The surface this nanobody covers on its target, a pyridoxamine 5'-phosphate oxidase N-terminal domain-containing protein from Actinomycetes, is a patch of strands carrying aromatic and aliphatic side chains, bordered by helices and loops rich in lysine and arginine.

Target sequence: MGPVTTEFDRVSSAKYVLLTTFRKDGTPVATPLWAAADGDRLLMWTVTDSYKVKRIRRNPEVTVAACDARGKPKGPEVPARAVILDAADTDHTRDVIARKYGILGWLTMKGSLLRRGKTGTIGLAVTADDRRG

Starting nanobody (VHH): EVQLVESGGGLVQPGGSLTLSCAASGFTIRIYHMAWYRQAPGKKRELVAGIDIFGDTRYADSVKGRFTISRDNAKNSVYLQMNSLRAEDTAVYYCAALDVPDFDDFDGADYWGQGTLVTVSS

Computed backbone of the complex, before any changes:
């Protein structure tokens, strides 16, 4: 297991994860998100029509770091790759995230589904990118 | 009818304090992440402070140590205590409710208030 994979596992256990996506000019944009480990990938849940999703569609190369609730990094940024999930995997992501964040997280997510429908929010799968090391 | 109504804005001298309130009706804030944003004339709307469903808080660097966000789920209200106010804090302050905990991306907000003006001047 390489150093990137070891650090990625540590990030995956954090309560909040700082996802950094990049604008076309390379400017980093860091966003603290709910995230939950699912095997060798880290699942995240966000608004479908968000700028972070648009950035990932153009450039799936991202970084992740553990952070506190304030968004302050608690360790090094780890190179990773993000994939926009299909409907079935997005449903799975909601289940995994809801289990991690307890009854209030579950209720918030169910409320989101009622208001936005299944396509108003979307799952992301993030995996370590050992190539960038 | 879903509403967020801000109050408590006004004119205040530098170094002064204000408490903003945000009362929600038509829905419960218990299952929403809540936030305050502000917009000064000619500037983009920016995050001031957020508080998630667990009570965990986040602040813009410009207000850290001076402002405090809190929520009272029983009163269906959110507050922003603003201390040590500066001229650059002059803005319209907006309350927002989010179902996704992404305070930095305004696309996450489900509901917005109409805003309350805070003016900091001598």
């Amino acid at each position: 297991m390489g150093p990137v994979t070891t650090e990625f596992d540590r990030v995956s256990s954090a309560k909040y994860v700082l996802l950094t996506t990049f604008r076309k000019d390379g400017t980093p944009v860091a966003t603290p998100l709910w995230a939950a480990a699912d095997g060798d990938r880290l699942l995240m849940w966000t608004v479908t029509d968000s700028y972070k999703v648009k950035r990932i569609r153009r450039n799936p190369e991202v970084t992740v770091a553990a952070c506190d609730a304030r968004g302050k990094p608690k360790g090094p940024e780890v190179p990773a790759r993000a994939v926009i999930l299909d409907a079935a995997d997005t449903d799975h992501t909601r289940d995994v995230i809801a289990r991690k964040y307890g009854i209030l997280g579950w209720l918030t997510m169910k409320g989101s589904l009622l208001r936005r429908g299944k396509t108003g929010t979307i799952g992301l799968a993030v995996t370590a990118d050992d190539r960038r090391g | 009818e879903v509403q967020l109504v801000e109050s408590g804005g006004g004119l205040v001298q530098p170094g002064g304090s204000l408490t903003l309130s945000c009362a929600a009706s038509g829905f419960t804030i218990r299952i929403y992440h809540m936030a305050w944003y502000r917009q000064a004339p000619g500037k983009k709307r920016e995050l001031v402070a957020g508080i998630d469903i667990f009570g965990d808080t986040r602040y813009a660097d410009s207000v850290k140590g001076r402002f405090t966000i809190s929520r009272d789920n029983a009163k269906n209200s959110v507050y922003l205590q603003m201390n040590s106010l500066r001229a650059e804090d002059t803005a319209v302050y907006y309350c927002a409710a989010l179902d996704v905990p992404d305070f930095d991306d305004f696309d996450g907000a489900d509901y917005w208030g109409q805003g309350t003006l805070v003016t900091v001047s001598s």

Numbering runs sequentially along each chain and follows no antibody scheme. All structures and binding effects here are computed, not measured, so they may be mistaken. Each step mutates the current lead, meaning the best design so far, which at first is the starting nanobody.

Step 1 changes Thr57 to Asn in CDR2, where the threonine only grazes the target's Ala69 and Arg70. The mutation is predicted to be neutral and is not kept. Asparagine sits just as loosely against that loop, so there is probably little to gain or lose.

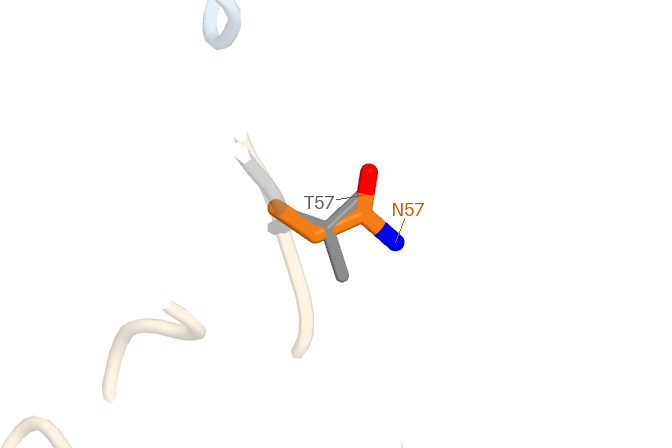
Thr57 to Asn, with the old side chain gray and the new one orange; target residues, blue in close-ups, are too distant to appear here. These views use one predicted model apiece and draw its polar contacts as dashes; some don't hold up in repeat predictions, and the text doesn't count them.

Step 2 pairs Ile31 to Gln in CDR1 with Pro101 to Leu in CDR3. Ile31 rests on the target's Leu107 and hydrogen bonds through its backbone to Thr108, while Pro101 lies against the target's Trp34 and Trp45. Predicted affinity decreases sharply, and both are discarded. The model finds no reliable binding pose. Losing a hydrophobic contact or the proline's restraint on the loop could each be responsible.

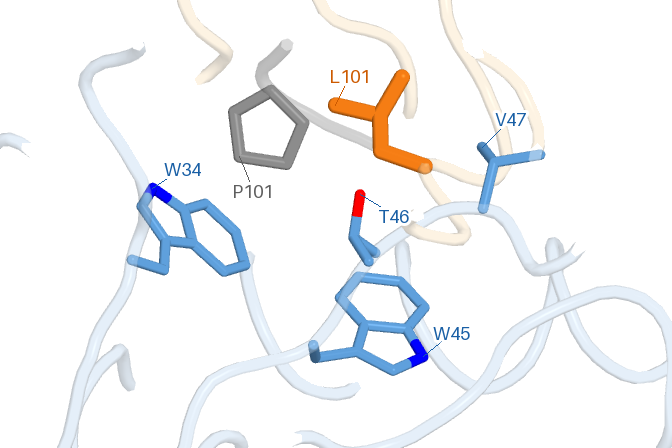
Pro101 to Leu, overlaid on the earlier design's pose, with target Trp34, Trp45, Thr46 and Val47.

In step 3, Asp102 to Asn alters a CDR3 residue that touches the target's Leu33 and forms a salt bridge with its Lys52. Predicted affinity is about the same, so the current lead stays. Asparagine keeps the Leu33 contact and trades the salt bridge for a hydrogen bond to target Thr46, which may compensate.

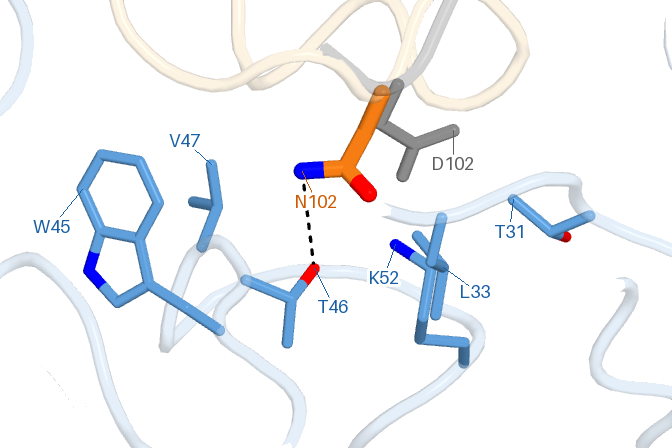
Asp102 to Asn among target residues including Leu33, Thr46 and Lys52.

Step 4 combines Ile31 to Asp with Tyr32 to Ala. Ile31 contacts the target's Leu107 and Thr108, and Tyr32 both leans on and hydrogen bonds to the target's Arg115. The pair is predicted to be strongly deleterious and is dropped. No dependable pose emerges, plausibly because CDR1 gives up two sizeable side chains that lie on this helical stretch.

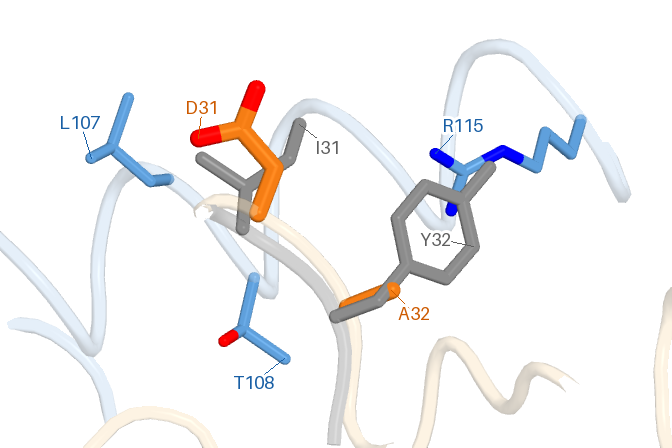
Ile31 to Asp and Tyr32 to Ala beside target Leu107, Thr108 and Arg115.

Step 5 tries Thr57 to Gln, at the position that skims the target's Ala69 and Arg70. The modelled interaction is essentially unchanged, and threonine remains. Even this longer amide hardly reaches the loop, suggesting that modest polar side chains are interchangeable here.

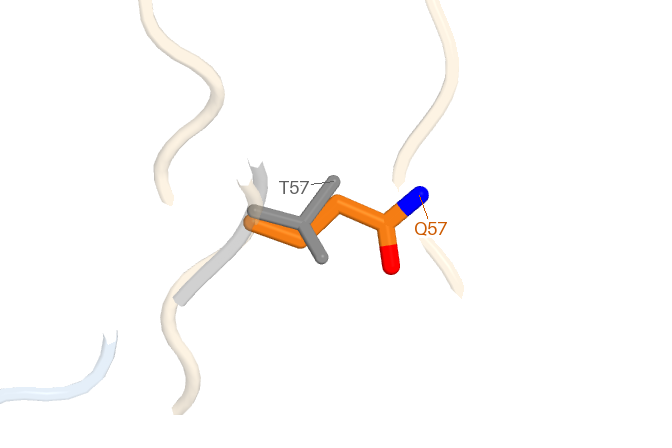
Thr57 to Gln, with no target residue near enough to draw.

Step 6, Tyr32 to Phe, removes the hydroxyl from the CDR1 residue that lies against and hydrogen bonds to the target's Arg115. Predicted affinity increases, and this becomes the current lead. The ring still contacts the arginine, without the hydrogen bond. Perhaps that bond did not repay the cost of taking the hydroxyl out of water, though the contacts alone do not explain the gain.

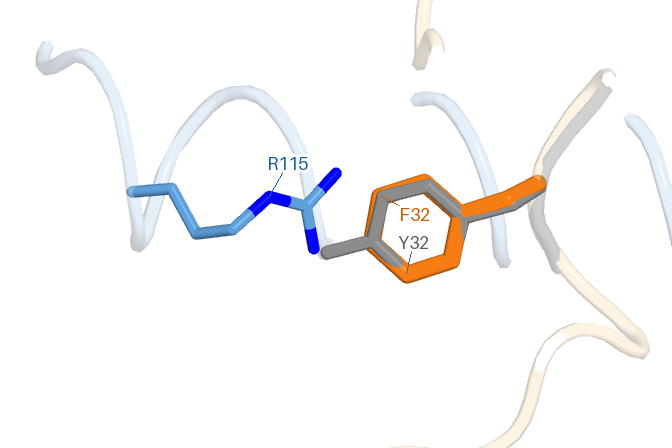
Tyr32 to Phe next to target Arg115.

Step 7 changes His33 to Ser in CDR1, where the histidine sits against the target's Trp34. This variant is predicted to bind worse and is set aside. Serine makes no lasting target contact, and CDR3 contacts shift too, with the binder's Asp105 leaving target Ser50 and Tyr51 for Arg55. Serine is probably too small to cover the tryptophan.

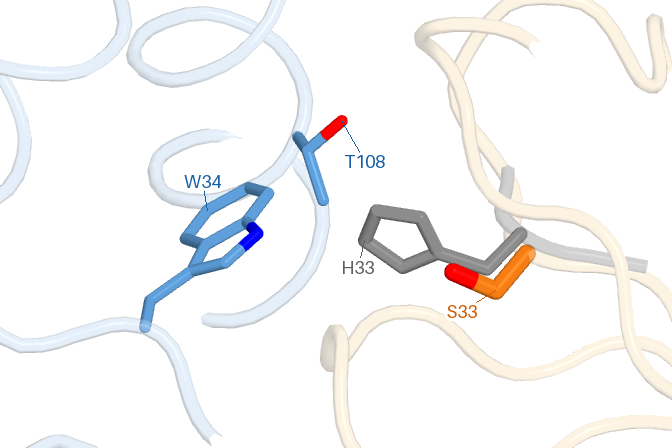
His33 to Ser with target Trp34 and Thr108.

Step 8 brings together His33 to Tyr and Val100 to Ile. The histidine touches target Trp34, and the CDR3 valine nestles against target Trp45, Thr46 and Val47. The modelled interaction gets much weaker, so neither is retained. The nanobody can no longer be placed with confidence. Both side chains grow, making crowding plausible, but this step cannot separate their effects.

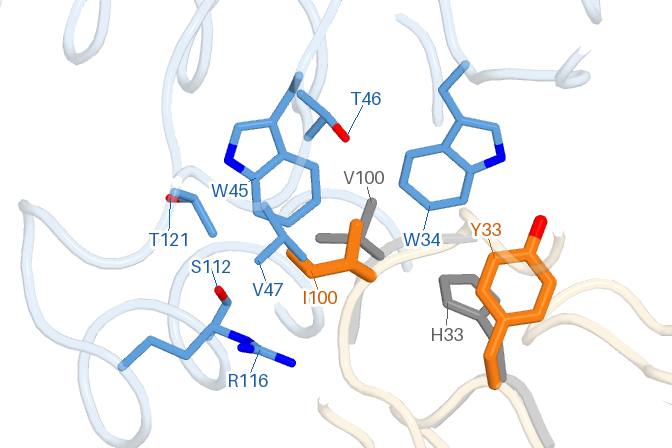
His33 to Tyr and Val100 to Ile, with target residues including Trp34, Trp45, Thr46 and Val47.

Step 9 makes neighbouring CDR2 mutations, Asp52 to Thr and Ile53 to Leu. Asp52 hydrogen bonds to the target's Tyr16, and Ile53 contacts the target's Trp34 and Leu104. Predicted affinity decreases steeply, and the current lead stands. There is no trustworthy pose to inspect. A lost hydrogen bond or leucine's different branching might spoil the fit.

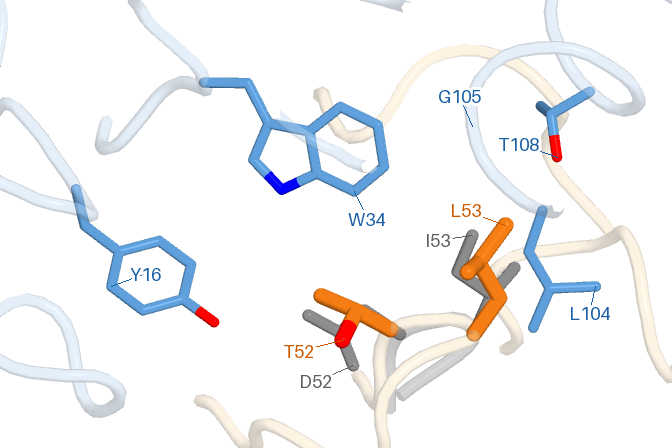
Asp52 to Thr and Ile53 to Leu near target Tyr16, Trp34 and Leu104.

Step 10 combines Asp56 to Asn in CDR2 with Asp102 to Pro. On the target, Asp56 forms a salt bridge with Lys15, hydrogen bonds to Tyr16 and touches Ala69, while Asp102 now engages Leu33, Thr46 and Lys52. The result is predicted to bind far worse and is rejected. Asn56 keeps only target Ala69, and Pro102 rests on target Pro32 and Leu33. Both lysine salt bridges vanish. Since removing the charge at 102 is tolerated in step 3, the likelier causes are the loss at 56 or proline's effect on the loop.

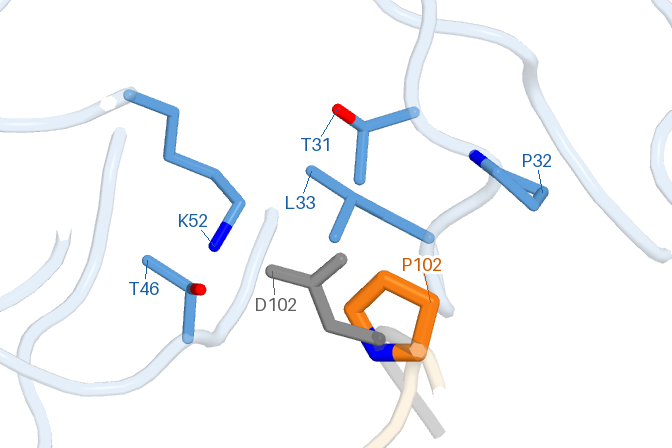
Asp102 to Pro with target Pro32, Leu33, Thr46 and Lys52.

Step 11 takes Phe32 to Tyr and Val100 to Ile, at positions contacting the target's Arg115 and its Trp45 to Val47 strand, respectively. The combination is predicted to be deleterious and is not adopted. Tyrosine regains its hydrogen bond, and isoleucine additionally reaches target Thr121. Undoing step 6 could account for the decline. Ile100 fits a defined pose here, which casts suspicion on Tyr33 in step 8.

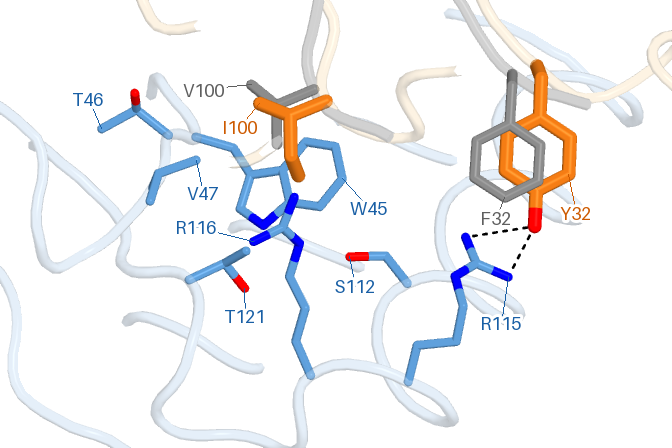
Phe32 to Tyr and Val100 to Ile, with target residues including Trp45, Val47, Arg115 and Thr121.

Step 12 changes Phe54 to Tyr and Thr57 to Trp, both in CDR2. Phe54 lies against the target's Trp34 and Tyr101, while Thr57 scarcely meets the target. The modelled interaction gets weaker, and both are left behind. Tyr54 hydrogen bonds to the backbone of target Tyr101 and Gly105 and touches Leu104, and Trp57 reaches target Arg70. These additions may not repay the lost aromatic packing and the lost hydrogen bond from binder Asp56 to target Tyr16.

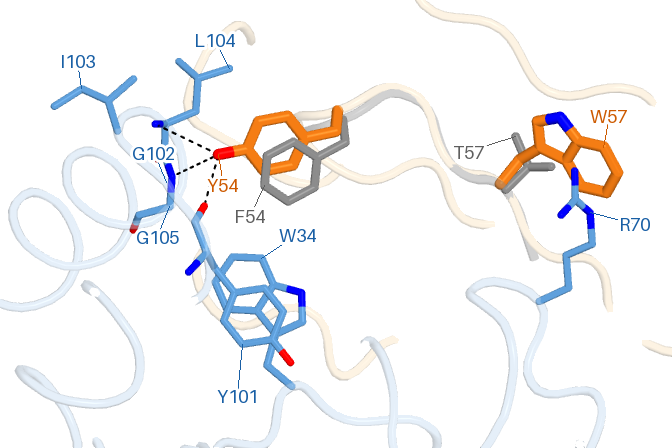
Phe54 to Tyr and Thr57 to Trp, with target residues including Trp34, Arg70, Tyr101, Leu104 and Gly105.

In step 13, Phe32 to Gln replaces the ring lying on the target's Arg115. Predicted affinity decreases, so phenylalanine stays. Glutamine hydrogen bonds to the arginine but does not pack against it. Together with the tyrosine comparison, this suggests that a flat nonpolar face matters more here than a polar bond.

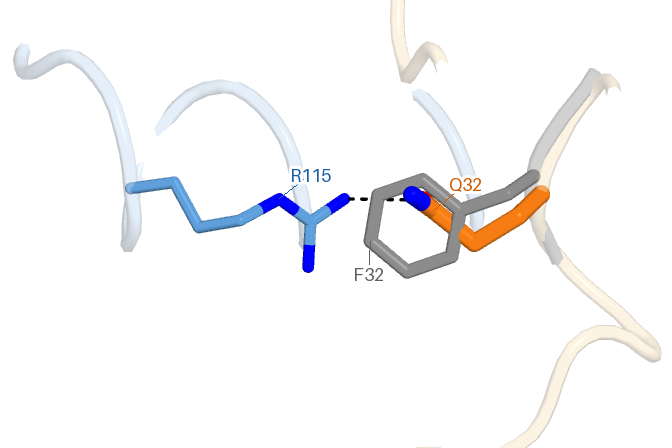
Phe32 to Gln beside target Arg115.

Step 14 pairs His33 to Phe with Asp105 to Glu in CDR3. His33 contacts target Trp34, while Asp105 touches target Ser50, hydrogen bonds to the Tyr51 backbone and forms a salt bridge with Lys52. This design is predicted to bind better and becomes the current lead, carrying both mutations along with Phe32. Phe33 keeps the tryptophan contact. Glu105 lies against target Tyr51 and Lys52, hydrogen bonds to both backbones and forms a salt bridge with Arg55. A more hydrophobic ring and a longer reach could each help, and neither can be credited alone.

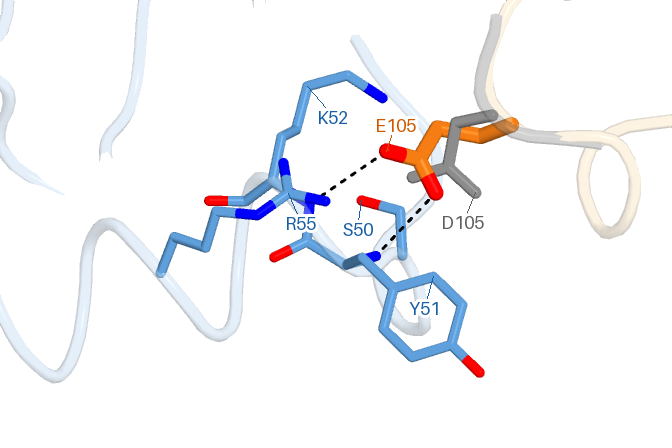
Asp105 to Glu with target Ser50, Tyr51, Lys52 and Arg55.

Step 15 changes Phe33 to Tyr and Glu105 to Asp, the first resting on target Trp34 and the second engaging target Tyr51, Lys52 and Arg55. A large decrease in predicted affinity follows, and the current lead holds. Tyr33 has no stable target contact, while Asp105 retains Tyr51 and Arg55 but loses the backbone hydrogen bonds. The variant differs from the step 6 design only by having tyrosine for histidine at 33, so tyrosine probably fits poorly there.

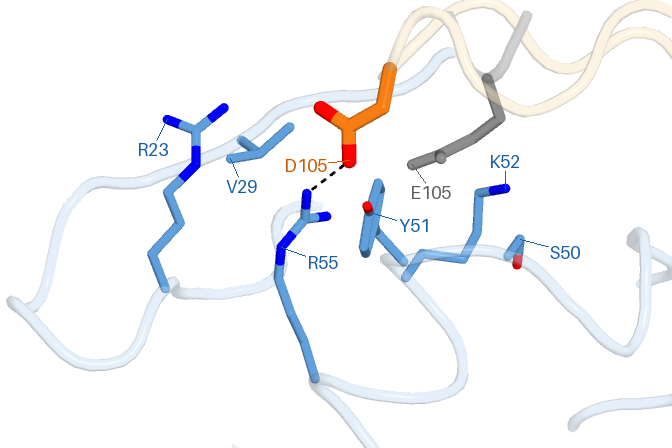
Glu105 to Asp near target residues including Ser50, Tyr51, Lys52 and Arg55.

Step 16 is Gly108 to Leu in CDR3, where glycine offers just a backbone hydrogen bond to the target's Arg116. The modelled interaction gets stronger, and Leu108 joins the current lead. It preserves that bond and adds contact with target Val47 and Ser50, probably covering surface that glycine leaves bare.

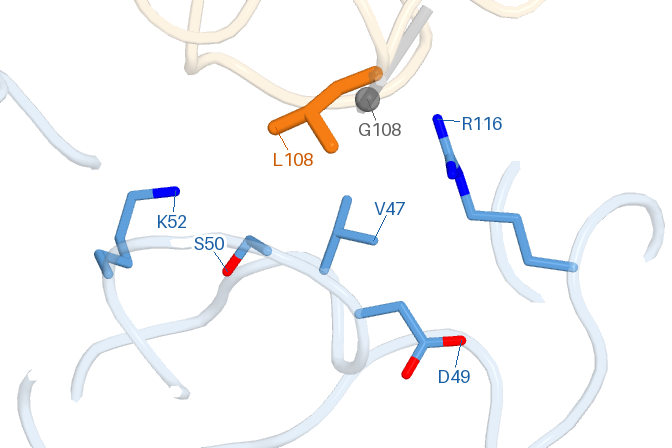
Gly108 to Leu with target Val47, Ser50 and Arg116 among the residues drawn.

Step 17, Asp52 to Trp, replaces the CDR2 side chain that hydrogen bonds to the target's Tyr16. It is predicted to be highly deleterious and is discarded. Tryptophan touches target Tyr16, Trp34 and Ala69, but the aspartate's hydrogen bond is gone. The contacts do not readily explain so large a drop; strain from the bulky ring or the loss of a negative charge may contribute.

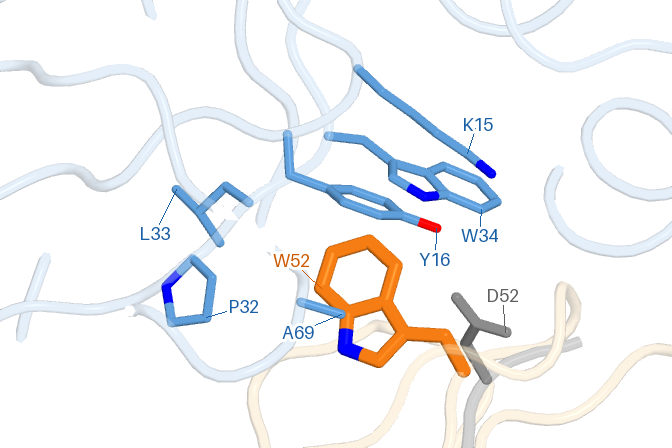
Asp52 to Trp amid target residues including Lys15, Tyr16, Trp34 and Ala69.

Step 18 changes Leu108 to Glu, where leucine covers target Val47 and Ser50 and bonds through its backbone to Arg116. The variant is predicted to bind worse, so leucine remains. Glutamate keeps those contacts and adds a salt bridge to target Lys52, while the binder's Glu105 loses its hydrogen bond to that lysine's backbone. Placing a charge against valine, near other binder acids, may cost more than the bridge returns.

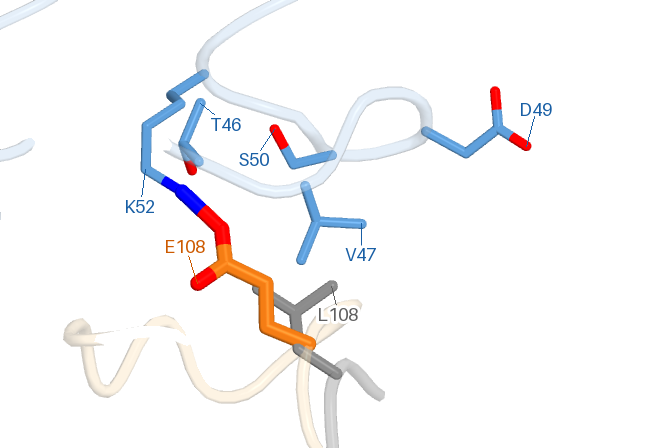
Leu108 to Glu beside target Val47, Asp49, Ser50 and Lys52.

The best design overall comes from step 16 and carries Tyr32 to Phe, His33 to Phe, Asp105 to Glu and Gly108 to Leu. It is predicted to bind far better than the start, with a confidently modelled interface.

Final nanobody: EVQLVESGGGLVQPGGSLTLSCAASGFTIRIFFMAWYRQAPGKKRELVAGIDIFGDTRYADSVKGRFTISRDNAKNSVYLQMNSLRAEDTAVYYCAALDVPDFDEFDLADYWGQGTLVTVSS

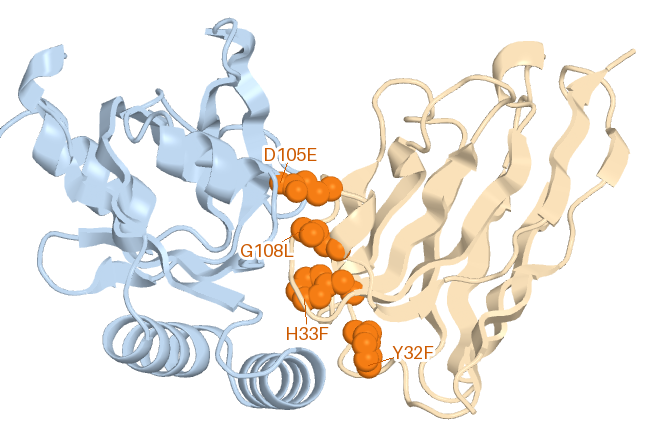
The whole final complex, with the target pale blue, the binder pale orange and the side chains that differ from the start as orange spheres.

For this target, the predictions favor a hydrophobic core bordered by well-placed acids. In the binder's CDR1, that means phenylalanine at 32 against target Arg115 and a ring at 33 against target Trp34, with Phe33 favored in combination with Glu105. Leucine at 108 covers target Val47 and is preferred to glycine or glutamate. The binder's Ile31, Ile53, Phe54, Val100 and Pro101 complete the nonpolar surface. They are sensible to keep, though they are mutated only in pairs, so their individual importance is uncertain.

Around that core, the favored design uses Asp52 to hydrogen bond to target Tyr16, Asp56 to pair with target Lys15, and Asp99 and Asp110 to meet the target's Arg115 and Arg116 patch. Its Glu105 reaches the backbone of target Tyr51 and Lys52. Binder position 57 tolerates asparagine or glutamine, and 102 tolerates asparagine, without predicted benefit.

The predictions argue against serine or tyrosine at binder position 33, glutamine at 32, tryptophan at 52 and glutamate at 108. They also caution against chasing extra hydrogen bonds or salt bridges: at both 32 and 108, a nonpolar side chain gives a stronger modelled interaction than one that adds a polar bond.